Client: The target is the H protein of the glycine cleavage system. Its sequence is: MSTLRFTKDHEWIDLDGEVATVGITDYAQGQLGDVVFVELPEVGRSLAAGDDAAVVESVKAASDVYAPIDGEVVEANQAVVDDPSLVNSDPAGEGWFFKVRVTDAGQLDELMDEDAYASYIAELE

The starting binder, a nanobody, is: QLQLVESGGGLVQAGGSMRLSCAASRNVSGLTVGWHRQAPGKQRELVAKILVRRTDYADSVKGRFTISRDNTKNTVYLQMNSLKVEDTAVYYCAAENVLRGEVYWGQGTQVTVSS

Backbone model:
């Protein structure tokens, strides 16, 4: 039903129909530490893969979150803006960042599936 | 890829002020940007850093130095007041993308504080 993929920058994207949900992985939230601030893209914004889409700041560091795919932002998760700790506690669930309407689902073929991502992070030491 | 260019260094009398600039080749508003310094014979040390909403300073410069940024110019500043001879060093700008494990450095700018 849905297609889950991962980037080398530790974003996950889950395409279901025409709409994909984007967040950061459990590995990423662990690398960041306690998240205290999230900035999300405005609804209606057009993204190209690799664009700066969101910002996450922890107690020790800040990082951009890149768009994994081309698309138009259709939803941004106000819950993580109001309670950034959701990014730590439920990164793959309630800690999602934004949703995009996807124009070319074939772009997901260039991203890692779950097994490839697990191998990728295992080699990072 | 990200390039950082520092400017604004030079010679200044003790007690004086100086403002360093770090011009970035692209937007760094979502990254950790910091100023480091390396005095002769010493290891490079963090002086100040700026995140999206937070700043942090080495104890030796608190109250004297202020880091700030102008995102419209992709530039981070270090305002240095009440300068001391021991502030003499090469000052480096660095930007870090923690999720990629990447750190980008400028080439440095010399600050010399004379007594």
């Amino acid at each position: 039903m849905s297609t889950l993929r991962f980037t080398k920058d530790h974003e996950w994207i889950d395409l279901d129909g025409e709409v994909a949900t984007v967040g950061i992985t459990d590995y990423a939230q662990g690398q960041l530490g306690d998240v205290v601030f999230v900035e999300l893209p405005e609804v209606g914004r057009s993204l190209a893969a690799g664009d700066d889409a969101a910002v996450v700041e922890s107690v020790k560091a800040a990082s951009d979150v890149y768009a994994p795919i081309d698309g138009e932002v259709v939803e941004a998760n106000q819950a993580v803006v109001d309670d950034p700790s959701l990014v730590n506690s439920d990164p793959a669930g309630e800690g999602w960042f934004f949703k995009v309407r996807v124009t070319d689902a074939g772009q997901l073929d260039e991203l890692m599936d779950e097994d490839a991502y697990a191998s990728y992070i295992a080699e990072l030491e | 890829q990200l390039q950082l260019v520092e400017s604004g260094g030079g010679l200044v009398q003790a007690g004086g002020s100086m403002r360093l600039s770090c011009a970035a080749s692209r937007n760094v508003s979502g990254l950790t940007v910091g100023w480091h310094r390396q005095a002769p014979g010493k290891q490079r040390e963090l002086v100040a850093k700026i995140l999206v909403r937070r700043t942090d300073y080495a104890d030796s410069v608190k109250g004297r130095f202020t880091i700030s940024r102008d995102n419209t110019k992709n530039t981070v500043y270090l305002q240095m007041n009440s300068l001391k001879v021991e502030d003499t060093a090469v000052y480096y700008c660095a930007a870090e993308n923690v999720l990629r494990g990447e750190v980008y450095w400028g080439q440095g700018t010399q600050v010399t504080v004379s007594s």

Where does it sit?

Consultant: Against target strand residues including F37, E57 and A61 through D64, with helix residues A28 and L32 nearby. The site offers hydrophobic side chains, acidic groups and exposed backbone. Numbering runs sequentially along each chain, without an antibody scheme. Every structure and binding effect here is computed, not measured.

Client: Binder L99, in CDR3, rests against target A28, L32 and S63, and its backbone hydrogen-bonds to H10. What does L99->N do to affinity?

Consultant: It reduces predicted affinity, and the variant has no reliable pose. A polar amide probably suits that hydrophobic patch poorly. The starting design remains the template, meaning the best so far, on which each swap is made.

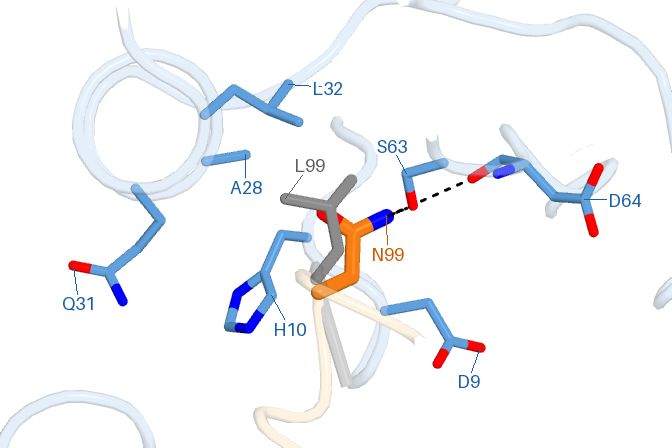
L99->N, with the old side chain gray, the new one orange, and target residues including H10, A28, L32 and S63 blue. Only one of the repeated predictions is pictured each time, with dashes for its possible hydrogen bonds; the text follows the consensus of the predictions, so the two can differ.

Client: Binder V52, in CDR2, touches target F37 and bonds through its backbone to E57. Is binding lost or gained with V52->M?

Consultant: Predicted binding declines, and the binder's placement becomes uncertain. Long, flexible methionine may fit beside target F37 less neatly than compact, branched valine, which stays.

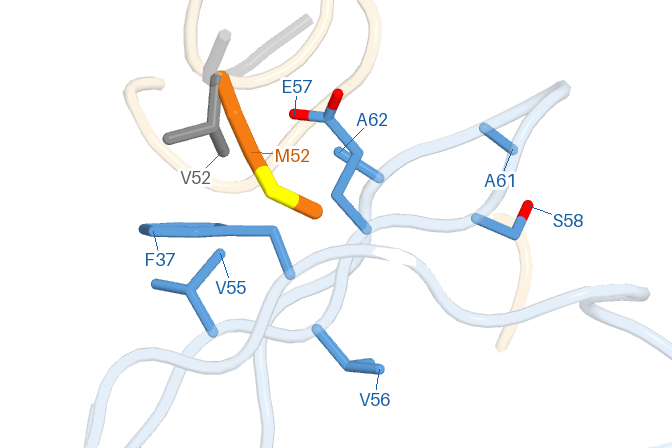
V52->M laid onto the earlier design's pose, near target F37, V55 and E57.

Client: Binder S29, in CDR1, has no consistent target contact. Does S29->G improve or worsen binding?

Consultant: Neither; the prediction looks neutral. Glycine makes no lasting contact either, so the hydroxyl probably contributes little. The template keeps serine.

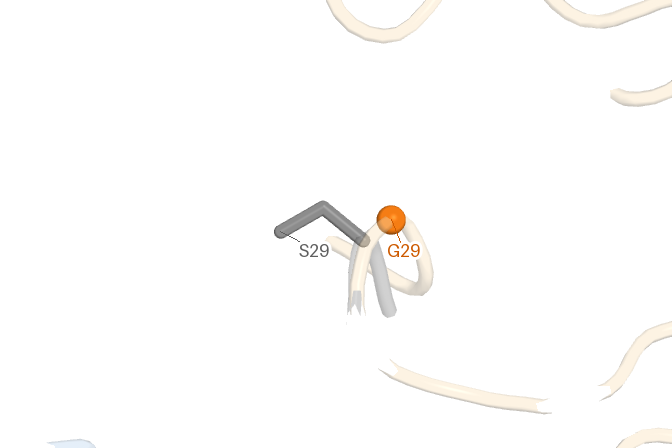
S29->G, with no target residue close enough to draw.

Client: Binder L31, also in CDR1, only grazes target A62 and D64. Is the L31->W variant an upgrade or a downgrade?

Consultant: A predicted upgrade, and it becomes the template. Tryptophan hydrogen-bonds to target D64, plausibly helping because its ring NH is a donor that leucine lacks. Elsewhere, binder R26 gains a salt bridge to target D52, binder R54 bonds to the backbone of target V59, and binder N97 settles against target S63.

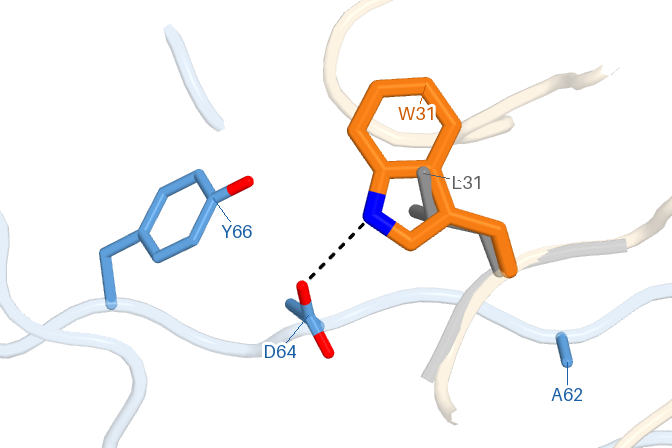
L31->W beside target A62, D64 and Y66.

Client: Binder V52 meets target F37 and E57, while binder N97, in CDR3, touches and hydrogen-bonds to target S63. In brief, what follows from V52->N with N97->Y?

Consultant: A steep predicted decline, with no dependable pose. Polarity beside target F37 or bulk beside S63 could be responsible, but the pair hides each swap's share. Neither is kept.

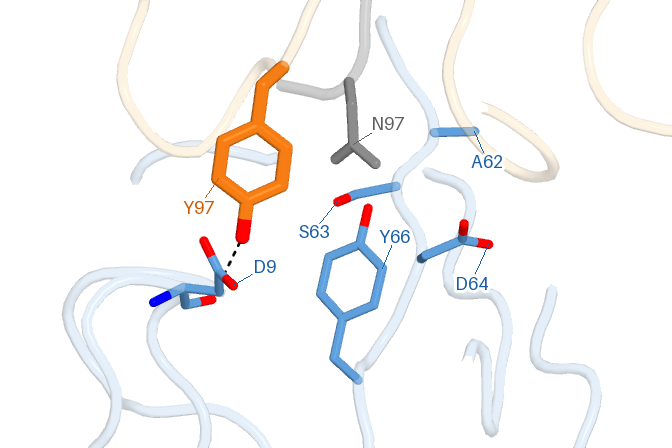
N97->Y near target S63, D64 and Y66.

Client: Binder R53 lies against target F37, with a backbone bond to E57. Binder L99 contacts target A28, L32 and S63. What do R53->G and L99->Y together do to affinity?

Consultant: They reduce it sharply in the prediction, leaving no trustworthy pose, so the template stands. Glycine removes a side chain and loosens the loop, while tyrosine may overfill leucine's space. Either could matter.

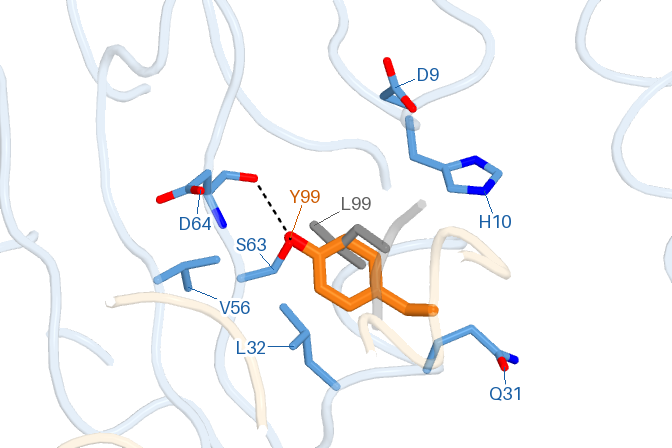
L99->Y near target H10, Q31, L32 and S63.

Client: Binder N97 and L99 both hydrogen-bond to target S63, with the leucine also covering A28 and L32. Is binding lost or gained with N97->D plus L99->H?

Consultant: Computed binding falls a long way, and no clear pose emerges. Aspartate brings negative charge near target D64, and histidine brings polarity to the hydrophobic patch. Both are plausible causes, and both are dropped.

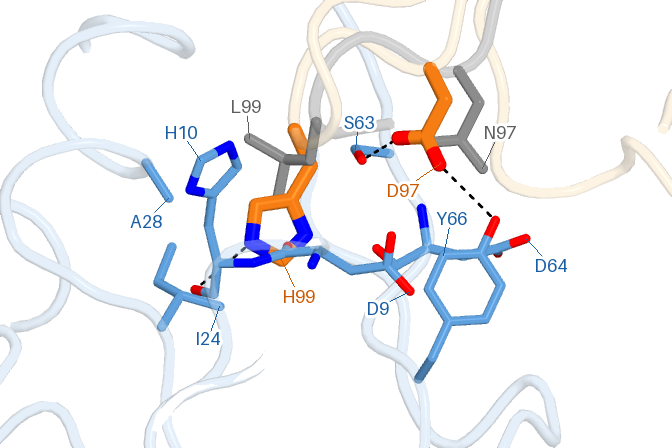
N97->D and L99->H near target I24, A28, S63 and D64.

Client: Take binder R53 alone, with its contact to target F37 and backbone bond to E57. Does R53->F improve or worsen binding?

Consultant: It worsens predicted binding and is not kept. Phenylalanine retains both interactions, so the contacts don't explain the loss.

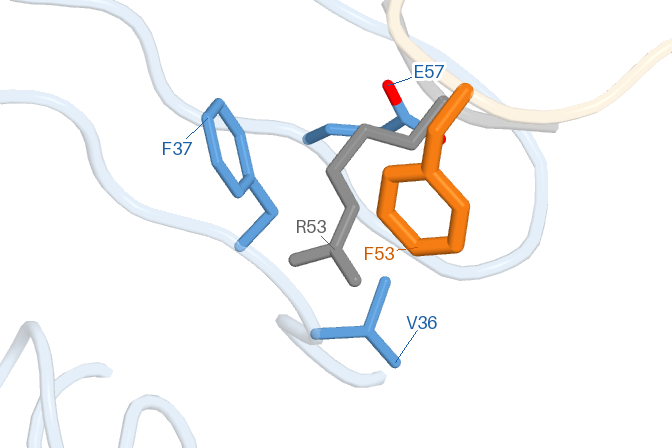
R53->F beside target V36, F37 and E57.

Client: Binder L51, in CDR2, nestles among target E57, K60, A61 and A62. Binder R100, in CDR3, salt-bridges to target D9 and hydrogen-bonds to Y66, leaning on both. Is L51->V with R100->I an upgrade or a downgrade?

Consultant: A large predicted downgrade, without a credible pose, so the template is unchanged. Valine has less reach, and isoleucine cannot make arginine's polar side-chain bonds. Either loss might account for it.

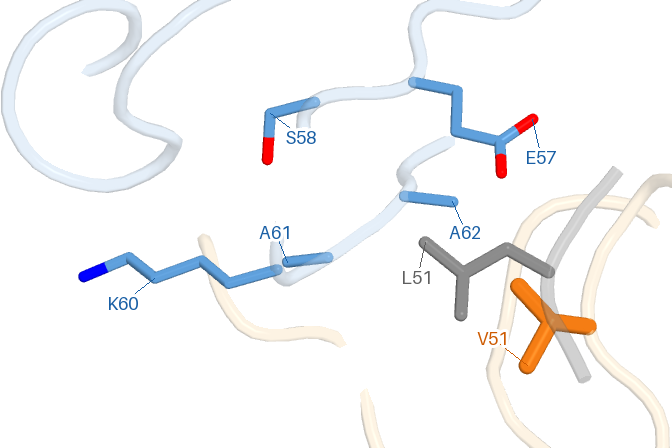
L51->V among target E57, K60, A61 and A62.

Client: Binder G30, in CDR1, pairs backbone to backbone with target S63, and binder V52 meets target F37 and E57. In brief, what follows from G30->H with V52->I?

Consultant: No real predicted change. The backbone bonds persist, histidine reaches target V55 and D64, and isoleucine touches target V55, E57 and A62 as well as F37. Losses may offset this: binder R26's salt bridge, binder W31's hydrogen bond and binder N97's packing all disappear. The template stays.

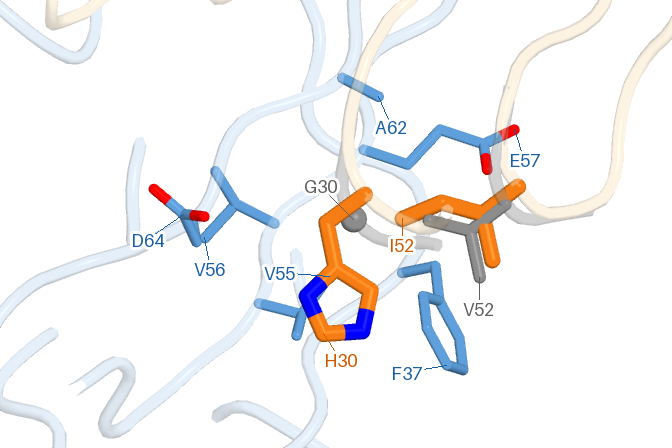
G30->H and V52->I near target F37, V55, E57 and D64.

Client: Binder R53 contacts target F37 and E57. Binder R54 lies along target E57 and V59, bonding to the latter's backbone. What do R53->I and R54->S do to affinity?

Consultant: They raise predicted affinity, and both enter the template. Isoleucine keeps the contact with target F37 and the backbone bond to E57, while serine adds a hydrogen bond to E57. Shorter side chains may fit more closely around that glutamate, though neither swap can be credited alone.

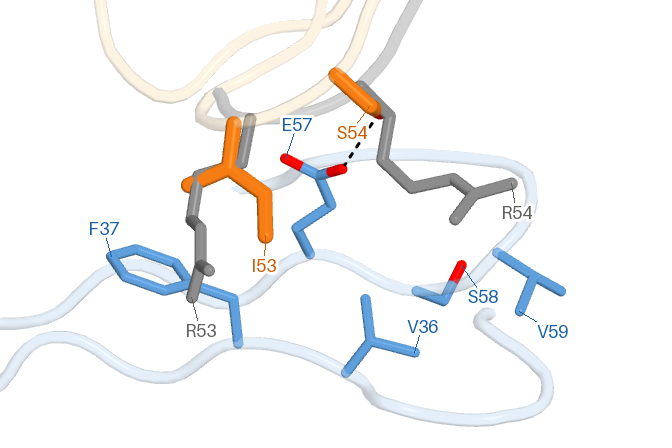
R53->I and R54->S near target F37, E57 and V59.

Client: Binder W31 hydrogen-bonds to target D64. Is binding lost or gained with the reversal W31->L?

Consultant: Modelled binding declines, so tryptophan stays. Leucine merely brushes target A62 and D64. Binder G30 and N97 gain bonds to target D64 and Y66 respectively, but N97 loses its packing against target S63, and binder R100 its bond to the target D64 backbone. Tryptophan's advantage may partly lie in how it positions its neighbours.

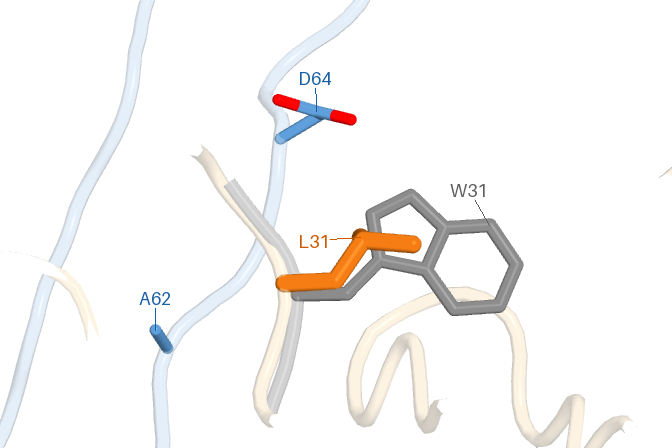
W31->L beside target A62 and D64.

Client: Binder K49, in CDR2, hydrogen-bonds to the backbone of target K60. Does K49->W improve or worsen binding?

Consultant: It worsens it in the prediction, so lysine stays. Tryptophan finds no stable contact. Binder V52 gains packing against target E57, but binder R100 loses its bond to target D64. Lysine's flexible, amine-tipped chain probably reaches a backbone carbonyl that the rigid ring cannot.

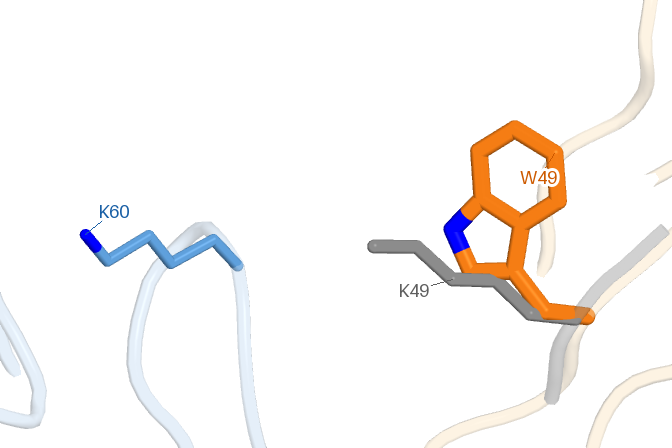
K49->W near target K60.

Client: Binder L51 sits against target E57, A61 and A62. Is the L51->I variant an upgrade or a downgrade?

Consultant: A severe predicted downgrade, and it is discarded. Isoleucine touches the same residues, and binder G30, V52 and V98 even gain interactions, but binder K49 loses its bond to target K60. Branching nearer the backbone may shift the loop, although the contacts hardly explain so large a drop.

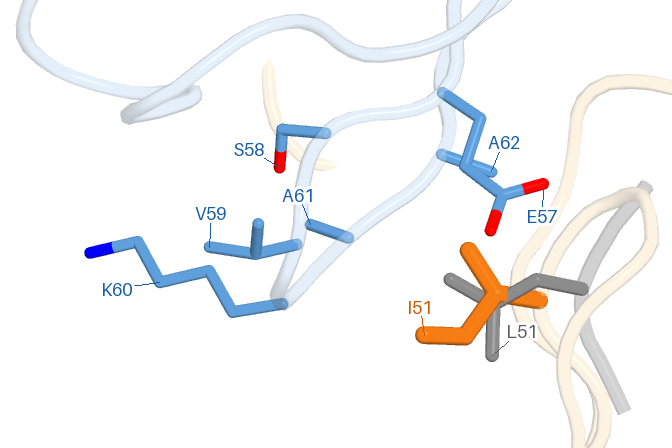
L51->I among target E57, K60, A61 and A62.

Client: For that same leucine against target E57, A61 and A62, describe the consequence of L51->G in brief.

Consultant: A predicted decline, so leucine stays. Glycine scarcely reaches target E57 and A62, which suggests lost packing. It costs less than isoleucine does, so shape seems to matter as well as size.

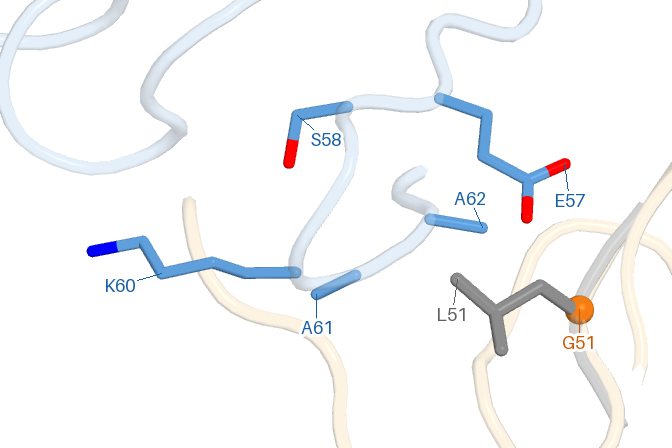
L51->G near target E57, A61 and A62.

Client: Binder S54 hydrogen-bonds to target E57. What does S54->G do to affinity?

Consultant: It reduces computed affinity, and serine remains. Glycine bonds to target E57 through its backbone, but lacks a hydroxyl for the carboxylate and may leave the loop too flexible.

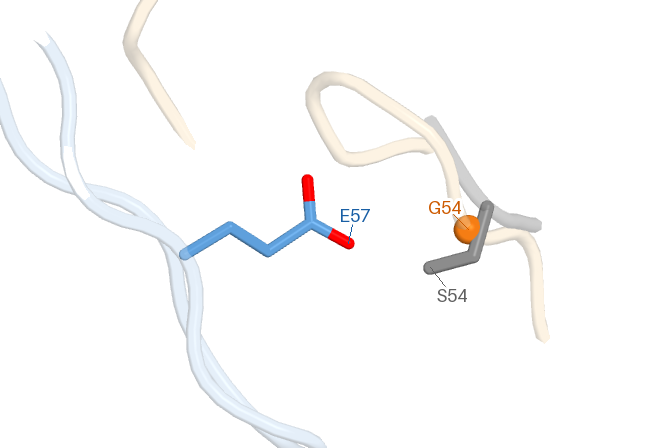
S54->G beside target E57.

Client: Binder N97 touches and bonds to target S63, and binder L99 covers target A28, L32 and S63. Is binding lost or gained with N97->R plus L99->T?

Consultant: Predicted binding drops heavily, and neither swap is kept. Arginine rests against and bonds to target Y66 instead. Threonine bonds to target H10 and S63 and touches L32, but misses A28, while binder V98 picks up target Q31. The new polar bonds may not repay the lost hydrophobic cover, though the swaps' effects cannot be separated.

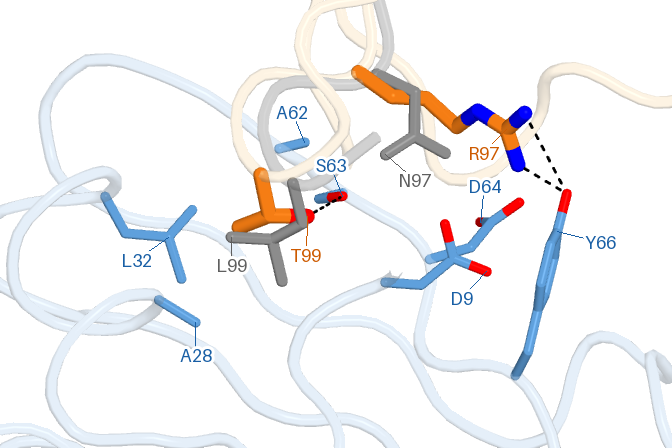
N97->R and L99->T near target A28, L32, S63 and Y66.

Client: Binder G30 has just its backbone bond to target S63. Is the G30->S variant an upgrade or a downgrade?

Consultant: A predicted upgrade, and the new template. Serine keeps that bond, touches target V55 and hydrogen-bonds to D64. Binder N97 also gains a bond to target D64 as binder W31 loses its own, and binder L99 reaches target I24. A small hydroxyl seems well suited to engaging the aspartate without disturbing the backbone pairing.

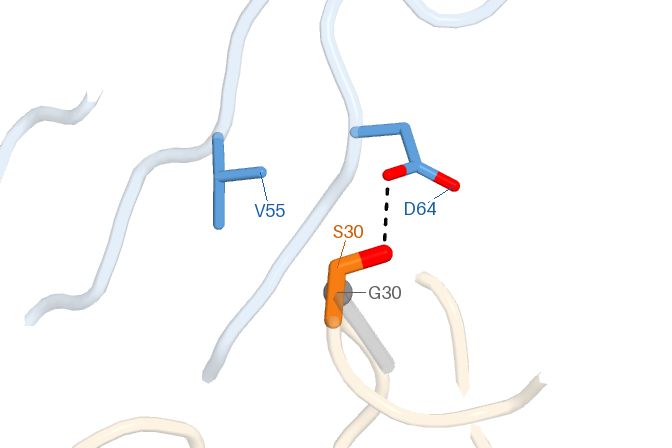
G30->S beside target V55 and D64.

Client: Binder R100 now rests on target Y66. In brief, what follows from R100->F?

Consultant: A large predicted decline, so arginine stays. Phenylalanine touches target D9 and Y66, but binder L99 loses its contact with target I24 and its backbone bond to S63. A rigid, uncharged ring may suit this acidic neighbourhood poorly and displace the adjacent leucine.

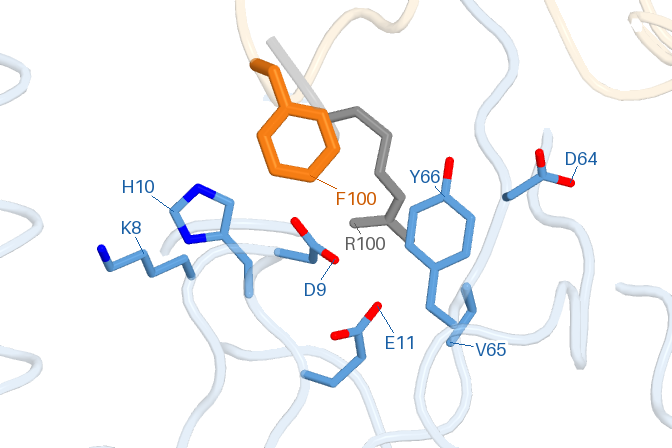
R100->F near target D9, E11, D64 and Y66.

Client: Which design is best overall?

Consultant: The one carrying G30->S, L31->W, R53->I and R54->S. It is predicted to bind far better than the start, with a confidently modelled interface. Its sequence is: QLQLVESGGGLVQAGGSMRLSCAASRNVSSWTVGWHRQAPGKQRELVAKILVISTDYADSVKGRFTISRDNTKNTVYLQMNSLKVEDTAVYYCAAENVLRGEVYWGQGTQVTVSS

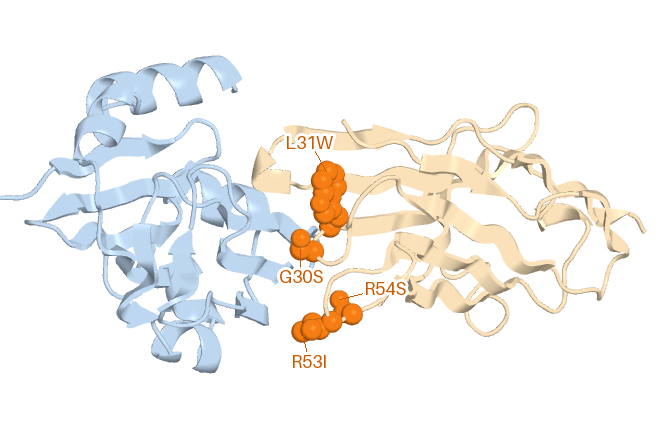
The final complex, with the target pale blue, the binder pale orange, and side chains that differ from the start as orange spheres.

Client: What does this target want from a binder?

Consultant: The predictions favor small hydrogen-bonding side chains at its acidic groups: binder S30 and N97 at target D64, and binder S54 at target E57. They favor aliphatic side chains of particular shapes for packing: binder L51 against target A61 and A62, binder V52 and I53 against target F37, and binder L99 against target I24, A28 and L32. Binder S30, T32, K49 and V98 bond to the target's backbone from K60 to S63. Tryptophan is preferred over leucine at binder position 31, although its hydrogen bond is absent from the final model, and flexible, charged arginine is preferred at 100.

They disfavor the aromatic swaps tried at binder positions 49, 53 and 100, methionine at 52, glycine at 51 or 54, and especially isoleucine at 51. Every variant that replaces binder L99 also fares worse. Added contacts alone do not ensure better predicted binding, so each side chain should fit its spot without costing its neighbours their hold.